# Reading a nanobody interface, side chain by side chain

The target was a putative pterin-4-alpha-carbinolamine dehydratase from Actinomycetes: MAELLTDEELTSALTHLPLWRRDGSTIVRSVELASFPQAIQVVNRVAEIAENDDHHPDIDIRWRTLTFVLSTHSAGGLTAKDTALATEIDAVIEAVHPGTTEA

The starting nanobody was: EVQLVESGGGLVQPGGSLTLSCAASGFSVSGIKVAWYRQAPGKKRELVAGVDEEGDIAYMDSVKGRFTISRDNAKNSVYLQMNSLRAEDTAVYYCAAWIWDDNGIAKGYWGQGTLVTVSS

The predicted pose of the binder on its target:
């Protein structure tokens, strides 16, 4: 079972993930892509990563805006799996639509 | 227009101190993520210190105990107090802020950078 991040660990991790914010026991990022097909491209690439990691985000798709919500349900909160997946999602978004991850 | 302007960089001897300032305009620094990054020649930009929306602070390990980030809401500014400076702290220092729109999308804003050189 993955261990919950301490508040200090989470603060440190989220400082390195500036486009993500905490919402209760989850972390959340929304991003607007250039088009609907581009948004779906991001979803498909994230899906491969999530399946390989056996750790999956909640994904909301509204036209070309994606919202990713991450948590570790079996642990009842946030673990290193969540922050690792957030980092990978940021990398996918940057690869597909440069300039959205580093602001 | 959102703008961040860094100042306070310069040449300093090892062991010295500098205070970097970041004046914000077009938005309030209160309640948003702000951070200092640095980039040394030939290296990737790296996070130095950050303050989140709730005021919680994180530092990179190599600066803990030497650097202090602070936020002055009345002056709409962010500061980085740098003490016990070392040659490896030589870099261009950047202030950054992240602002969330009504749709929950974060947009990042960066200053122009201020050069800190630590040399004998």
């Amino acid at each position: 079972m993955a261990e919950l991040l301490t508040d200090e660990e989470l603060t440190s991790a989220l400082t390195h993930l500036p486009l993500w914010r905490r919402d209760g026991s989850t972390i959340v990022r929304s991003v607007e892509l250039a088009s609907f097909p581009q948004a779906i491209q991001v979803v498909n690439r994230v899906a491969e990563i999530a399946e390989n990691d056996d750790h999956h985000p909640d994904i909301d798709i509204r036209w070309r805006t994606l919202t990713f919500v991450l948590s570790t349900h079996s642990a009842g909160g946030l673990t290193a799996k969540d922050t690792a997946l957030a980092t990978e999602i940021d990398a996918v978004i940057e690869a597909v639509h440069p300039g959205t991850t580093e602001a | 227009e959102v703008q961040l302007v860094e100042s306070g960089g310069g040449l300093v001897q090892p062991g010295g101190s500098l205070t970097l300032s970041c004046a914000a305009s077009g938005f309030s620094v209160s309640g948003i993520k702000v951070a200092w990054y640095r980039q040394a020649p030939g290296k990737k930009r790296e996070l130095v210190a950050g303050v989140d929306e709730e005021g919680d602070i994180a530092y990179m390990d190599s600066v803990k105990g030497r650097f202090t980030i602070s936020r002055d809401n009345a002056k709409n500014s962010v500061y980085l107090q740098m003490n016990s400076l070392r040659a490896e702290d030589t870099a261009v220092y950047y202030c950054a802020a992240w602002i969330w729109d009504d749709n929950g999308i974060a947009k990042g804003y960066w200053g122009q950078g201020t050069l800190v050189t630590v040399s004998s």

The site ran from a target helix carrying Thr11, Thr15 and His16, through a loop from Leu17 to Trp20, to strands bearing Arg21, Arg22 and Ser30 to Glu32. The binder's framework and CDR2 met the helix, CDR1 met the loop, and CDR3 lay across the loop and strands. Residues are numbered sequentially along each chain, without an antibody numbering scheme.

Every structure and every effect on binding described here was predicted by computer, and none was measured. Each round altered the baseline, meaning the best binder up to that point.

## The central loop and its flanks

Round 1 changed Lys33 to Asn in CDR1 and Asp56 to Ile in CDR2. Lys33 had rested on target Pro18 and hydrogen bonded to the backbone of Leu17, Pro18 and Trp20, while Asp56 had only grazed target Thr11. The pair was computed to be strongly unfavorable and was dropped. Ile56 settled against Thr11, but Asn33 kept none of the hydrogen bonds. Asparagine was probably too short to replace lysine, although neither change was tested alone.

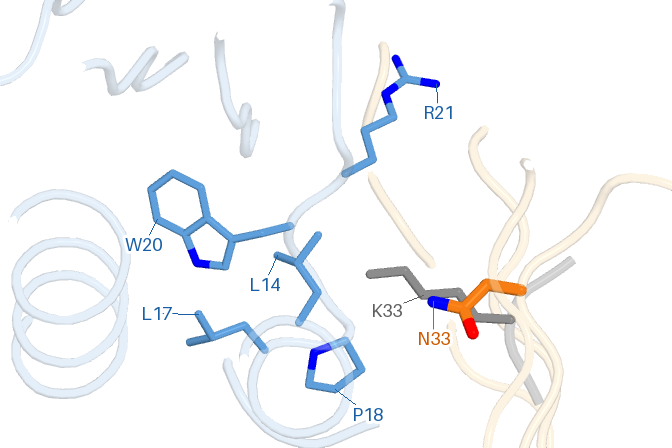
Lys33 to Asn, with the old side chain in gray, the new one in orange, and target residues including Leu17, Pro18 and Trp20 in blue. These views use one predicted model apiece and draw its polar contacts as dashes; the description keeps to bonds found in a majority of the models.

Round 2 changed Asn103 to Arg and Ala106 to Gly, both in CDR3. Asn103 had brushed target Ser30, and Ala106 had leaned on target Leu19. The modelled interface improved, and this variant became the baseline. Arg103 formed a salt bridge with target Glu32, while Gly106 only skimmed Leu19 and Ser30. Binder Trp98 gained contact with Leu19, and binder Lys33 lost its bond to target Leu17. Either the charge pairing or a closer fit around Leu19 could have supplied the gain.

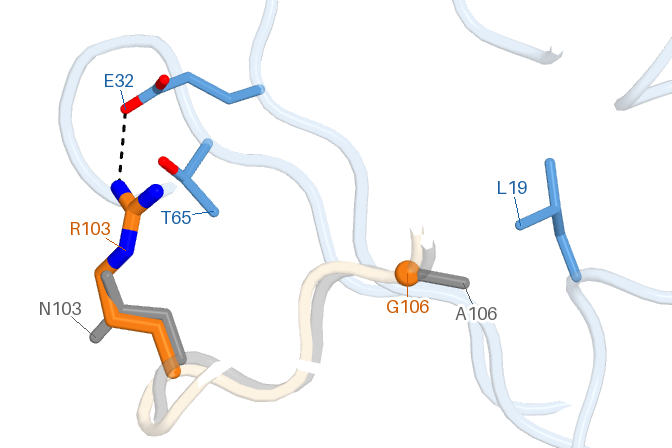
Ala106 to Gly and Asn103 to Arg, with target Leu19, Glu32 and Thr65.

Round 3 changed Asp56 to Arg, replacing a side chain that scarcely reached target Thr11. This was computed to be favorable and was carried forward. Arg56 lay against target Thr11 and Arg22, despite sharing the latter's positive charge. The longer side chain's added packing may have outweighed that repulsion.

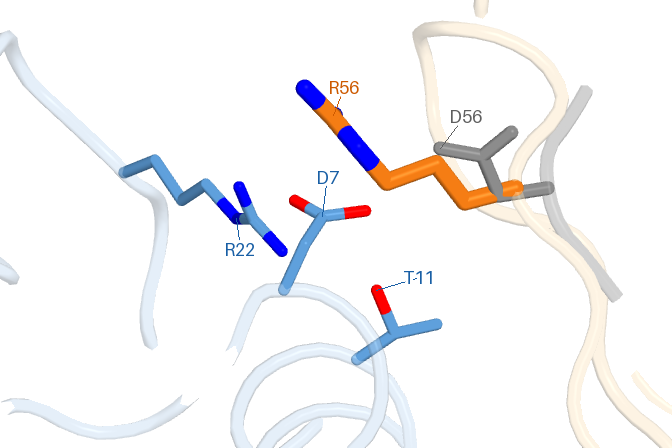
Asp56 to Arg, with target Asp7, Thr11 and Arg22.

Round 4 changed Glu53 to Leu in CDR2, where the glutamate had lightly touched target Arg21. The modelled interface deteriorated sharply, so Glu53 stayed. Leu53 packed against Arg21, and binder Lys33 and Lys64 gained polar contacts with target Leu14 and Glu8, respectively. However, binder Arg56 left target Arg22, and binder Ala58 left target Thr15. A negative charge near Arg21 may have mattered even with little direct contact.

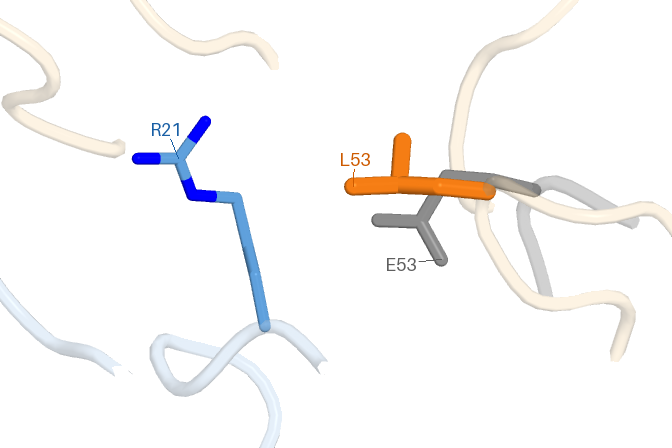
Glu53 to Leu, beside target Arg21.

## CDR3 and the surfaces around it

Round 5 changed Gly108 to Leu, at a CDR3 position with no lasting target contact. The change was computed to be highly unfavorable and was discarded. Leu108 met target Glu102 and made a backbone-to-backbone hydrogen bond with target Ala103, at the chain's end. These contacts did not explain the loss, though the binder's loop may have needed glycine's flexibility.

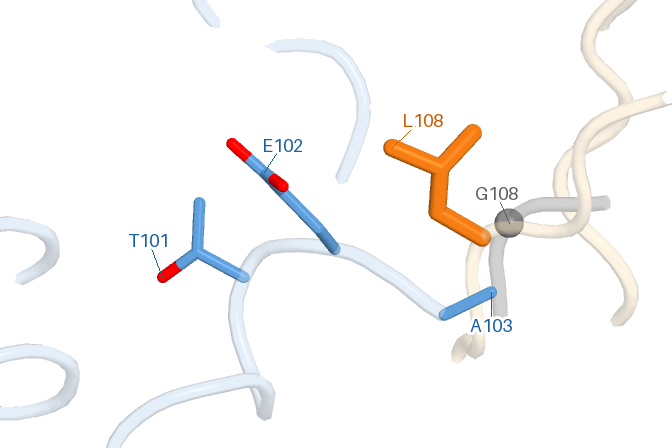
Gly108 to Leu, with target Thr101, Glu102 and Ala103.

Round 6 combined Lys33 to Ala with Ile105 to Arg. The lysine had bonded to the backbone of target Pro18 and Trp20, and the isoleucine had covered target Ser30 and Val31. The modelled interface deteriorated severely, and the baseline stood. The variant could not be placed reliably on the target, so its contacts were unknown. Losing a hydrogen bond donor, a hydrophobic contact or both may have been responsible.

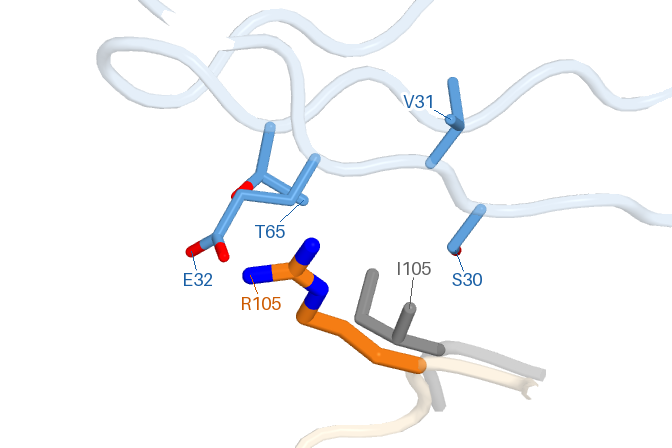
Ile105 to Arg, laid onto the earlier design's pose, with target Ser30, Val31, Glu32 and Thr65.

Round 7 changed Trp100 to Phe in CDR3, where the tryptophan had sat against target Leu19 and Arg21. The modelled interface improved, and Phe100 joined the baseline. It kept both partners, while binder Ile105 regained contact with target Glu32. The smaller ring perhaps let CDR3 settle more closely along the strand.

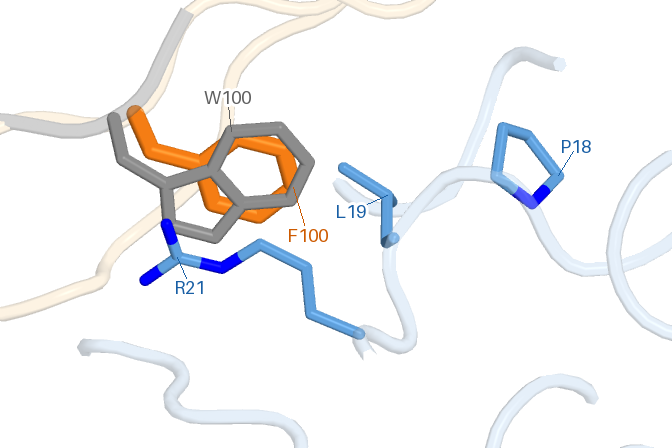
Trp100 to Phe, with target Pro18, Leu19 and Arg21.

Round 8 paired Trp98 to Leu with Gly106 to Ile. Trp98 had covered target Pro18 and Leu19, and Gly106 had just reached target Leu19 and Ser30. The pair was computed to be strongly unfavorable and was set aside. No dependable binding geometry emerged. The missing aromatic ring and crowding at position 106 were both plausible causes.

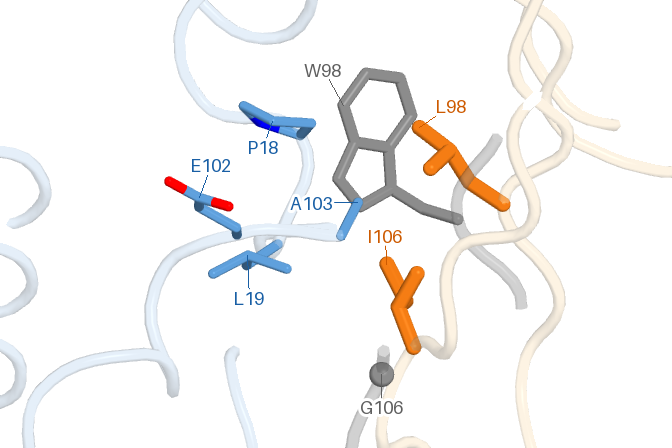
Trp98 to Leu and Gly106 to Ile, with target Pro18, Leu19, Glu102 and Ala103.

## The charged strands and the helix

Round 9 changed Glu53 to Arg, reversing the charge of a residue in glancing contact with target Arg21. This was computed to be unfavorable, and glutamate was retained. Arg53 put a positive charge close to Arg21. Repulsion could not be the whole explanation, since neutral leucine had also cost ground. Both changes probably removed a useful attraction.

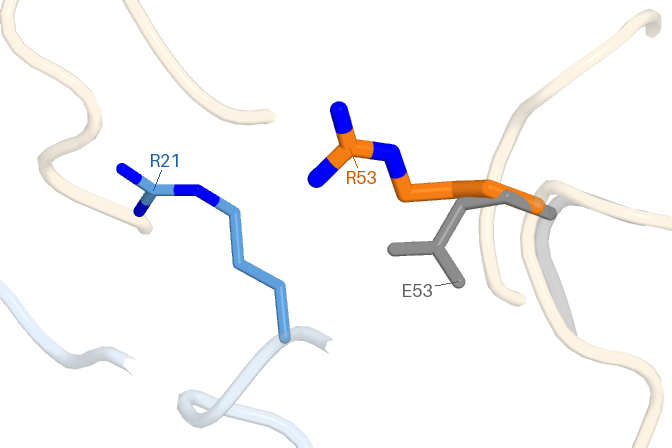
Glu53 to Arg, beside target Arg21.

Round 10 changed Gly50 to Asn in CDR2 and returned Arg103 to Asn. Gly50 had grazed target Thr15, and Arg103 had paired with target Glu32. The modelled interface deteriorated, and neither change was kept. Asn50 pressed on Thr15, but the salt bridge vanished, and binder Leu47, Ala58 and Ile105 lost packing against target His16, Thr15 and Glu32, respectively. Added bulk may have displaced the helix, though its effect could not be separated from the lost charge.

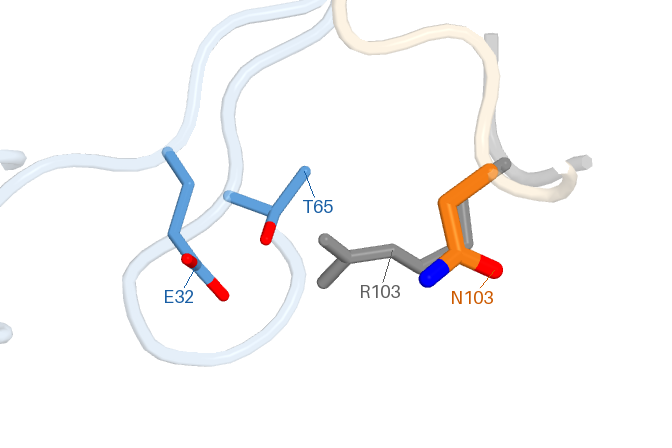
Arg103 to Asn, with target Glu32 and Thr65.

Round 11 changed Ala58 to Asn in CDR2, where the alanine had rested on target Thr15. The change was computed to be about neutral, leaving the baseline in place. Asn58 kept that contact and also packed against target Ser12, forming a hydrogen bond with it. The new bond may only have repaid the cost of taking polar groups out of water.

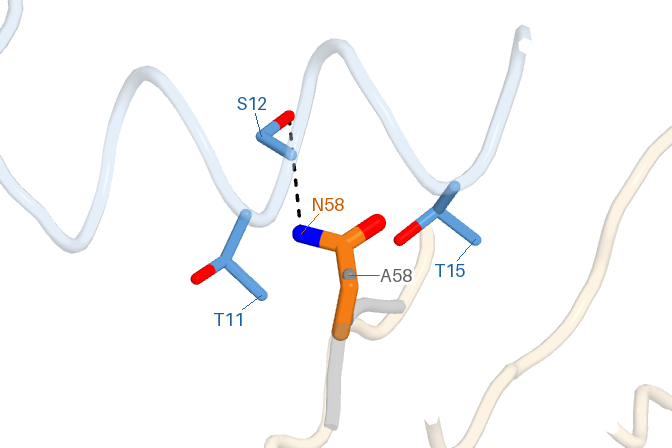
Ala58 to Asn, with target Thr11, Ser12 and Thr15.

## Around target Pro18 and Leu19

Round 12 changed Trp98 to Tyr, exchanging the ring that lay over target Pro18 and Leu19. The modelled interface held about level, and Trp98 stayed. Tyr98 packed against Pro18 alone, suggesting that an aromatic face on the proline was the more important contact.

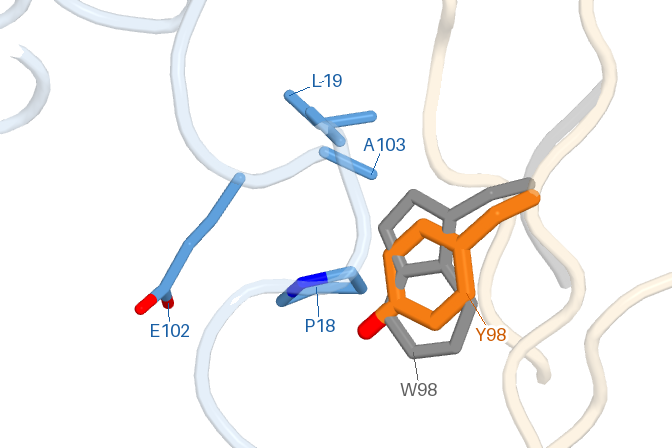
Trp98 to Tyr, with target Pro18, Leu19, Glu102 and Ala103.

Round 13 changed Gly50 to Thr and Gly106 to Asn. The first glycine had made faint contact with target Thr15, the second with target Leu19 and Ser30. The modelled interface deteriorated greatly, so both glycines remained. Thr50 packed against Thr15, while Asn106 met Leu19 and hydrogen bonded to the backbone of target Pro18. Meanwhile, binder Leu47 lost target His16 and binder Phe100 lost Leu19. Either larger residue may have won its contacts at a neighbor's expense.

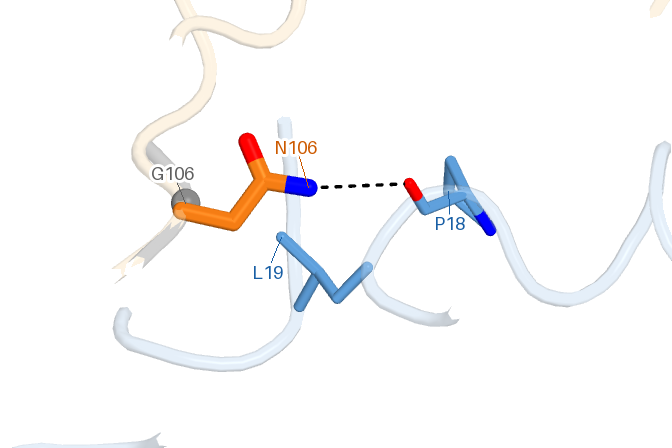
Gly106 to Asn, with target Pro18 and Leu19.

Round 14 combined Trp98 to Phe with Arg103 to Lys, altering the ring on target Pro18 and Leu19 and the partner of target Glu32. The result was computed to be roughly neutral and was not adopted. Phe98 kept both contacts and added target Ala103. Lys103 made no salt bridge and merely brushed target Ser30, while binder Ile105 lost target Val31. Positive charge alone may have sufficed, or Phe98 may have offset a loss.

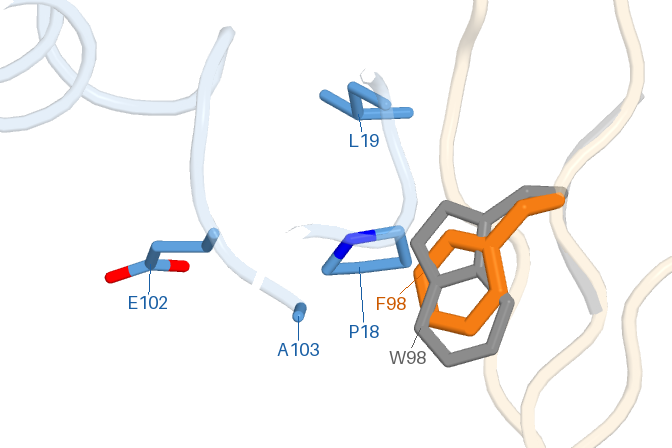
Trp98 to Phe, with target Pro18, Leu19, Glu102 and Ala103.

## CDR2 along the helix

Round 15 changed Ile57 to Ala, trimming a residue that hardly touched target Thr11. The modelled interface neither improved nor deteriorated appreciably, and Ile57 was kept. Ala57 made the same faint contact, binder Ala58 gained target Ser12, and binder Arg56 lost target Arg22. The isoleucine side chain apparently contributed little.

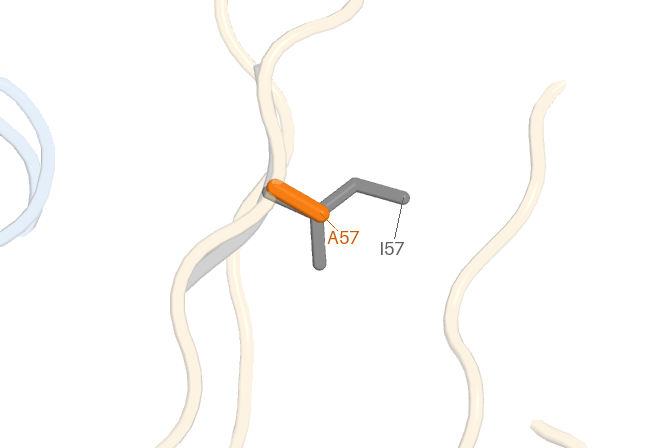
Ile57 to Ala, with no target residue near enough to draw.

Round 16 changed Ala58 to Ser, adding a hydroxyl to the side chain on target Thr15. This was computed to make little difference, and the baseline was unchanged. Ser58 contacted target Thr11 and Thr15, while binder Tyr109 replaced binder Trp110 against target Ala103. Position 58 seemed to accept modest polar side chains without benefiting from them.

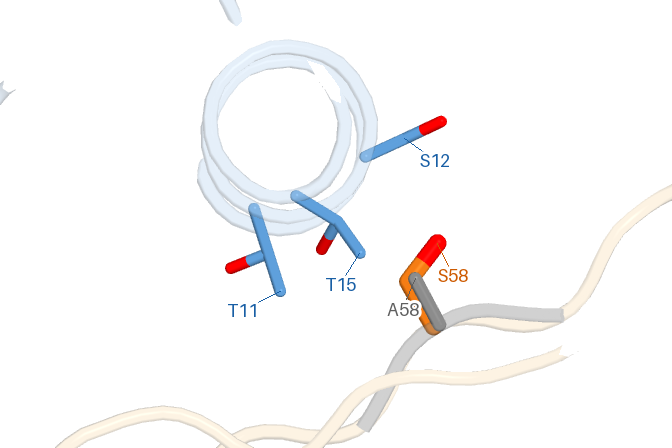
Ala58 to Ser, with target Thr11, Ser12 and Thr15.

## CDR3 along the strands

Round 17 changed Phe100 to Ile, where the ring had bridged target Leu19 and Arg21. The modelled interface deteriorated, so phenylalanine stayed. Ile100 only skimmed target Pro18 and Leu19. Tryptophan and phenylalanine had both reached Arg21, suggesting that a shorter, branched side chain could not span this surface.

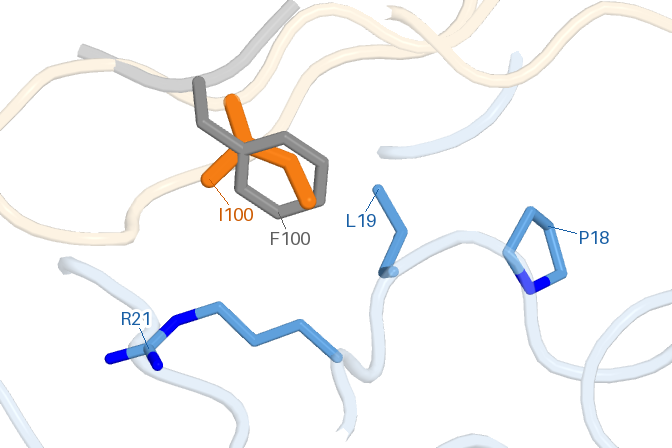
Phe100 to Ile, with target Pro18, Leu19 and Arg21.

Round 18 changed Ile105 to Phe and Lys107 to Leu. Ile105 had lain along target Ser30, Val31 and Glu32, and Lys107 had grazed target Leu19. The pair was computed to be highly unfavorable and was rejected. Phe105 kept the strand contacts and added target Thr65, but binder Arg103 lost its salt bridge, and Leu107 found no consistent partner. The bulkier ring may have shifted CDR3, or the lysine's charge may have mattered.

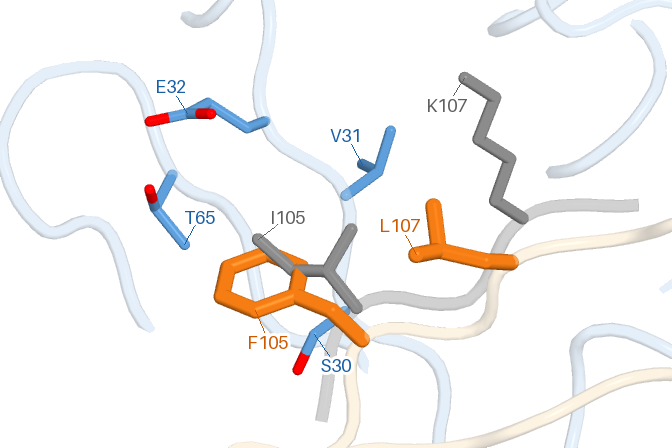
Ile105 to Phe and Lys107 to Leu, with target Ser30, Val31, Glu32 and Thr65.

## The interface as a whole

The best design was the baseline set in round 7, carrying Asp56 to Arg, Trp100 to Phe, Asn103 to Arg and Ala106 to Gly. Its interface was predicted with confidence and computed to be far more favorable than the starting one.

Its sequence was: EVQLVESGGGLVQPGGSLTLSCAASGFSVSGIKVAWYRQAPGKKRELVAGVDEEGRIAYMDSVKGRFTISRDNAKNSVYLQMNSLRAEDTAVYYCAAWIFDDRGIGKGYWGQGTLVTVSS

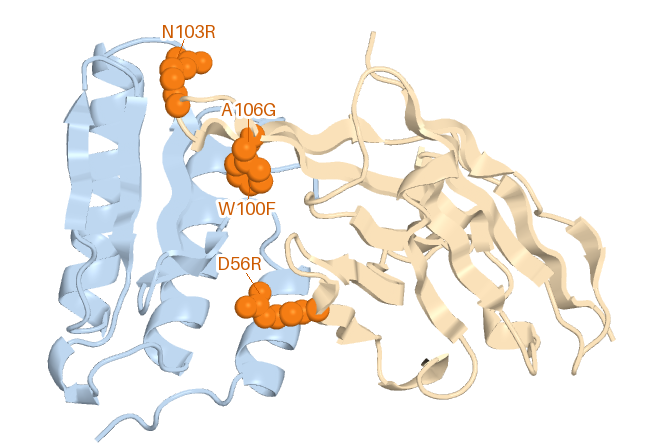
The whole final complex, with the target in pale blue, the binder in pale orange and the side chains that differ from the start as orange spheres.

The predictions favored a binder built around the target's central loop, with Lys33 reaching its backbone and aromatic rings at binder positions 98 and 100 covering target Pro18, Leu19 and Arg21. Position 98 tolerated different rings, whereas position 100 did best with phenylalanine. Along the strands, they favored binder Ile105, a positive residue at 103 facing target Glu32, and binder Glu53 near target Arg21. On the helix, Arg56 was preferred to aspartate, binder Leu47 supplied packing, and positions 57 and 58 were permissive. Framework Tyr37 and Trp110 met the target's tail, but their importance was untested.

The predictions argued against removing the acid at binder position 53, the ring at 100 or the glycine at 108. Paired changes also warned, less conclusively, against shortening Lys33, making position 98 aliphatic, or enlarging Gly50, Ile105 or Gly106. Added contacts often brought no predicted gain, particularly when existing ones were lost elsewhere.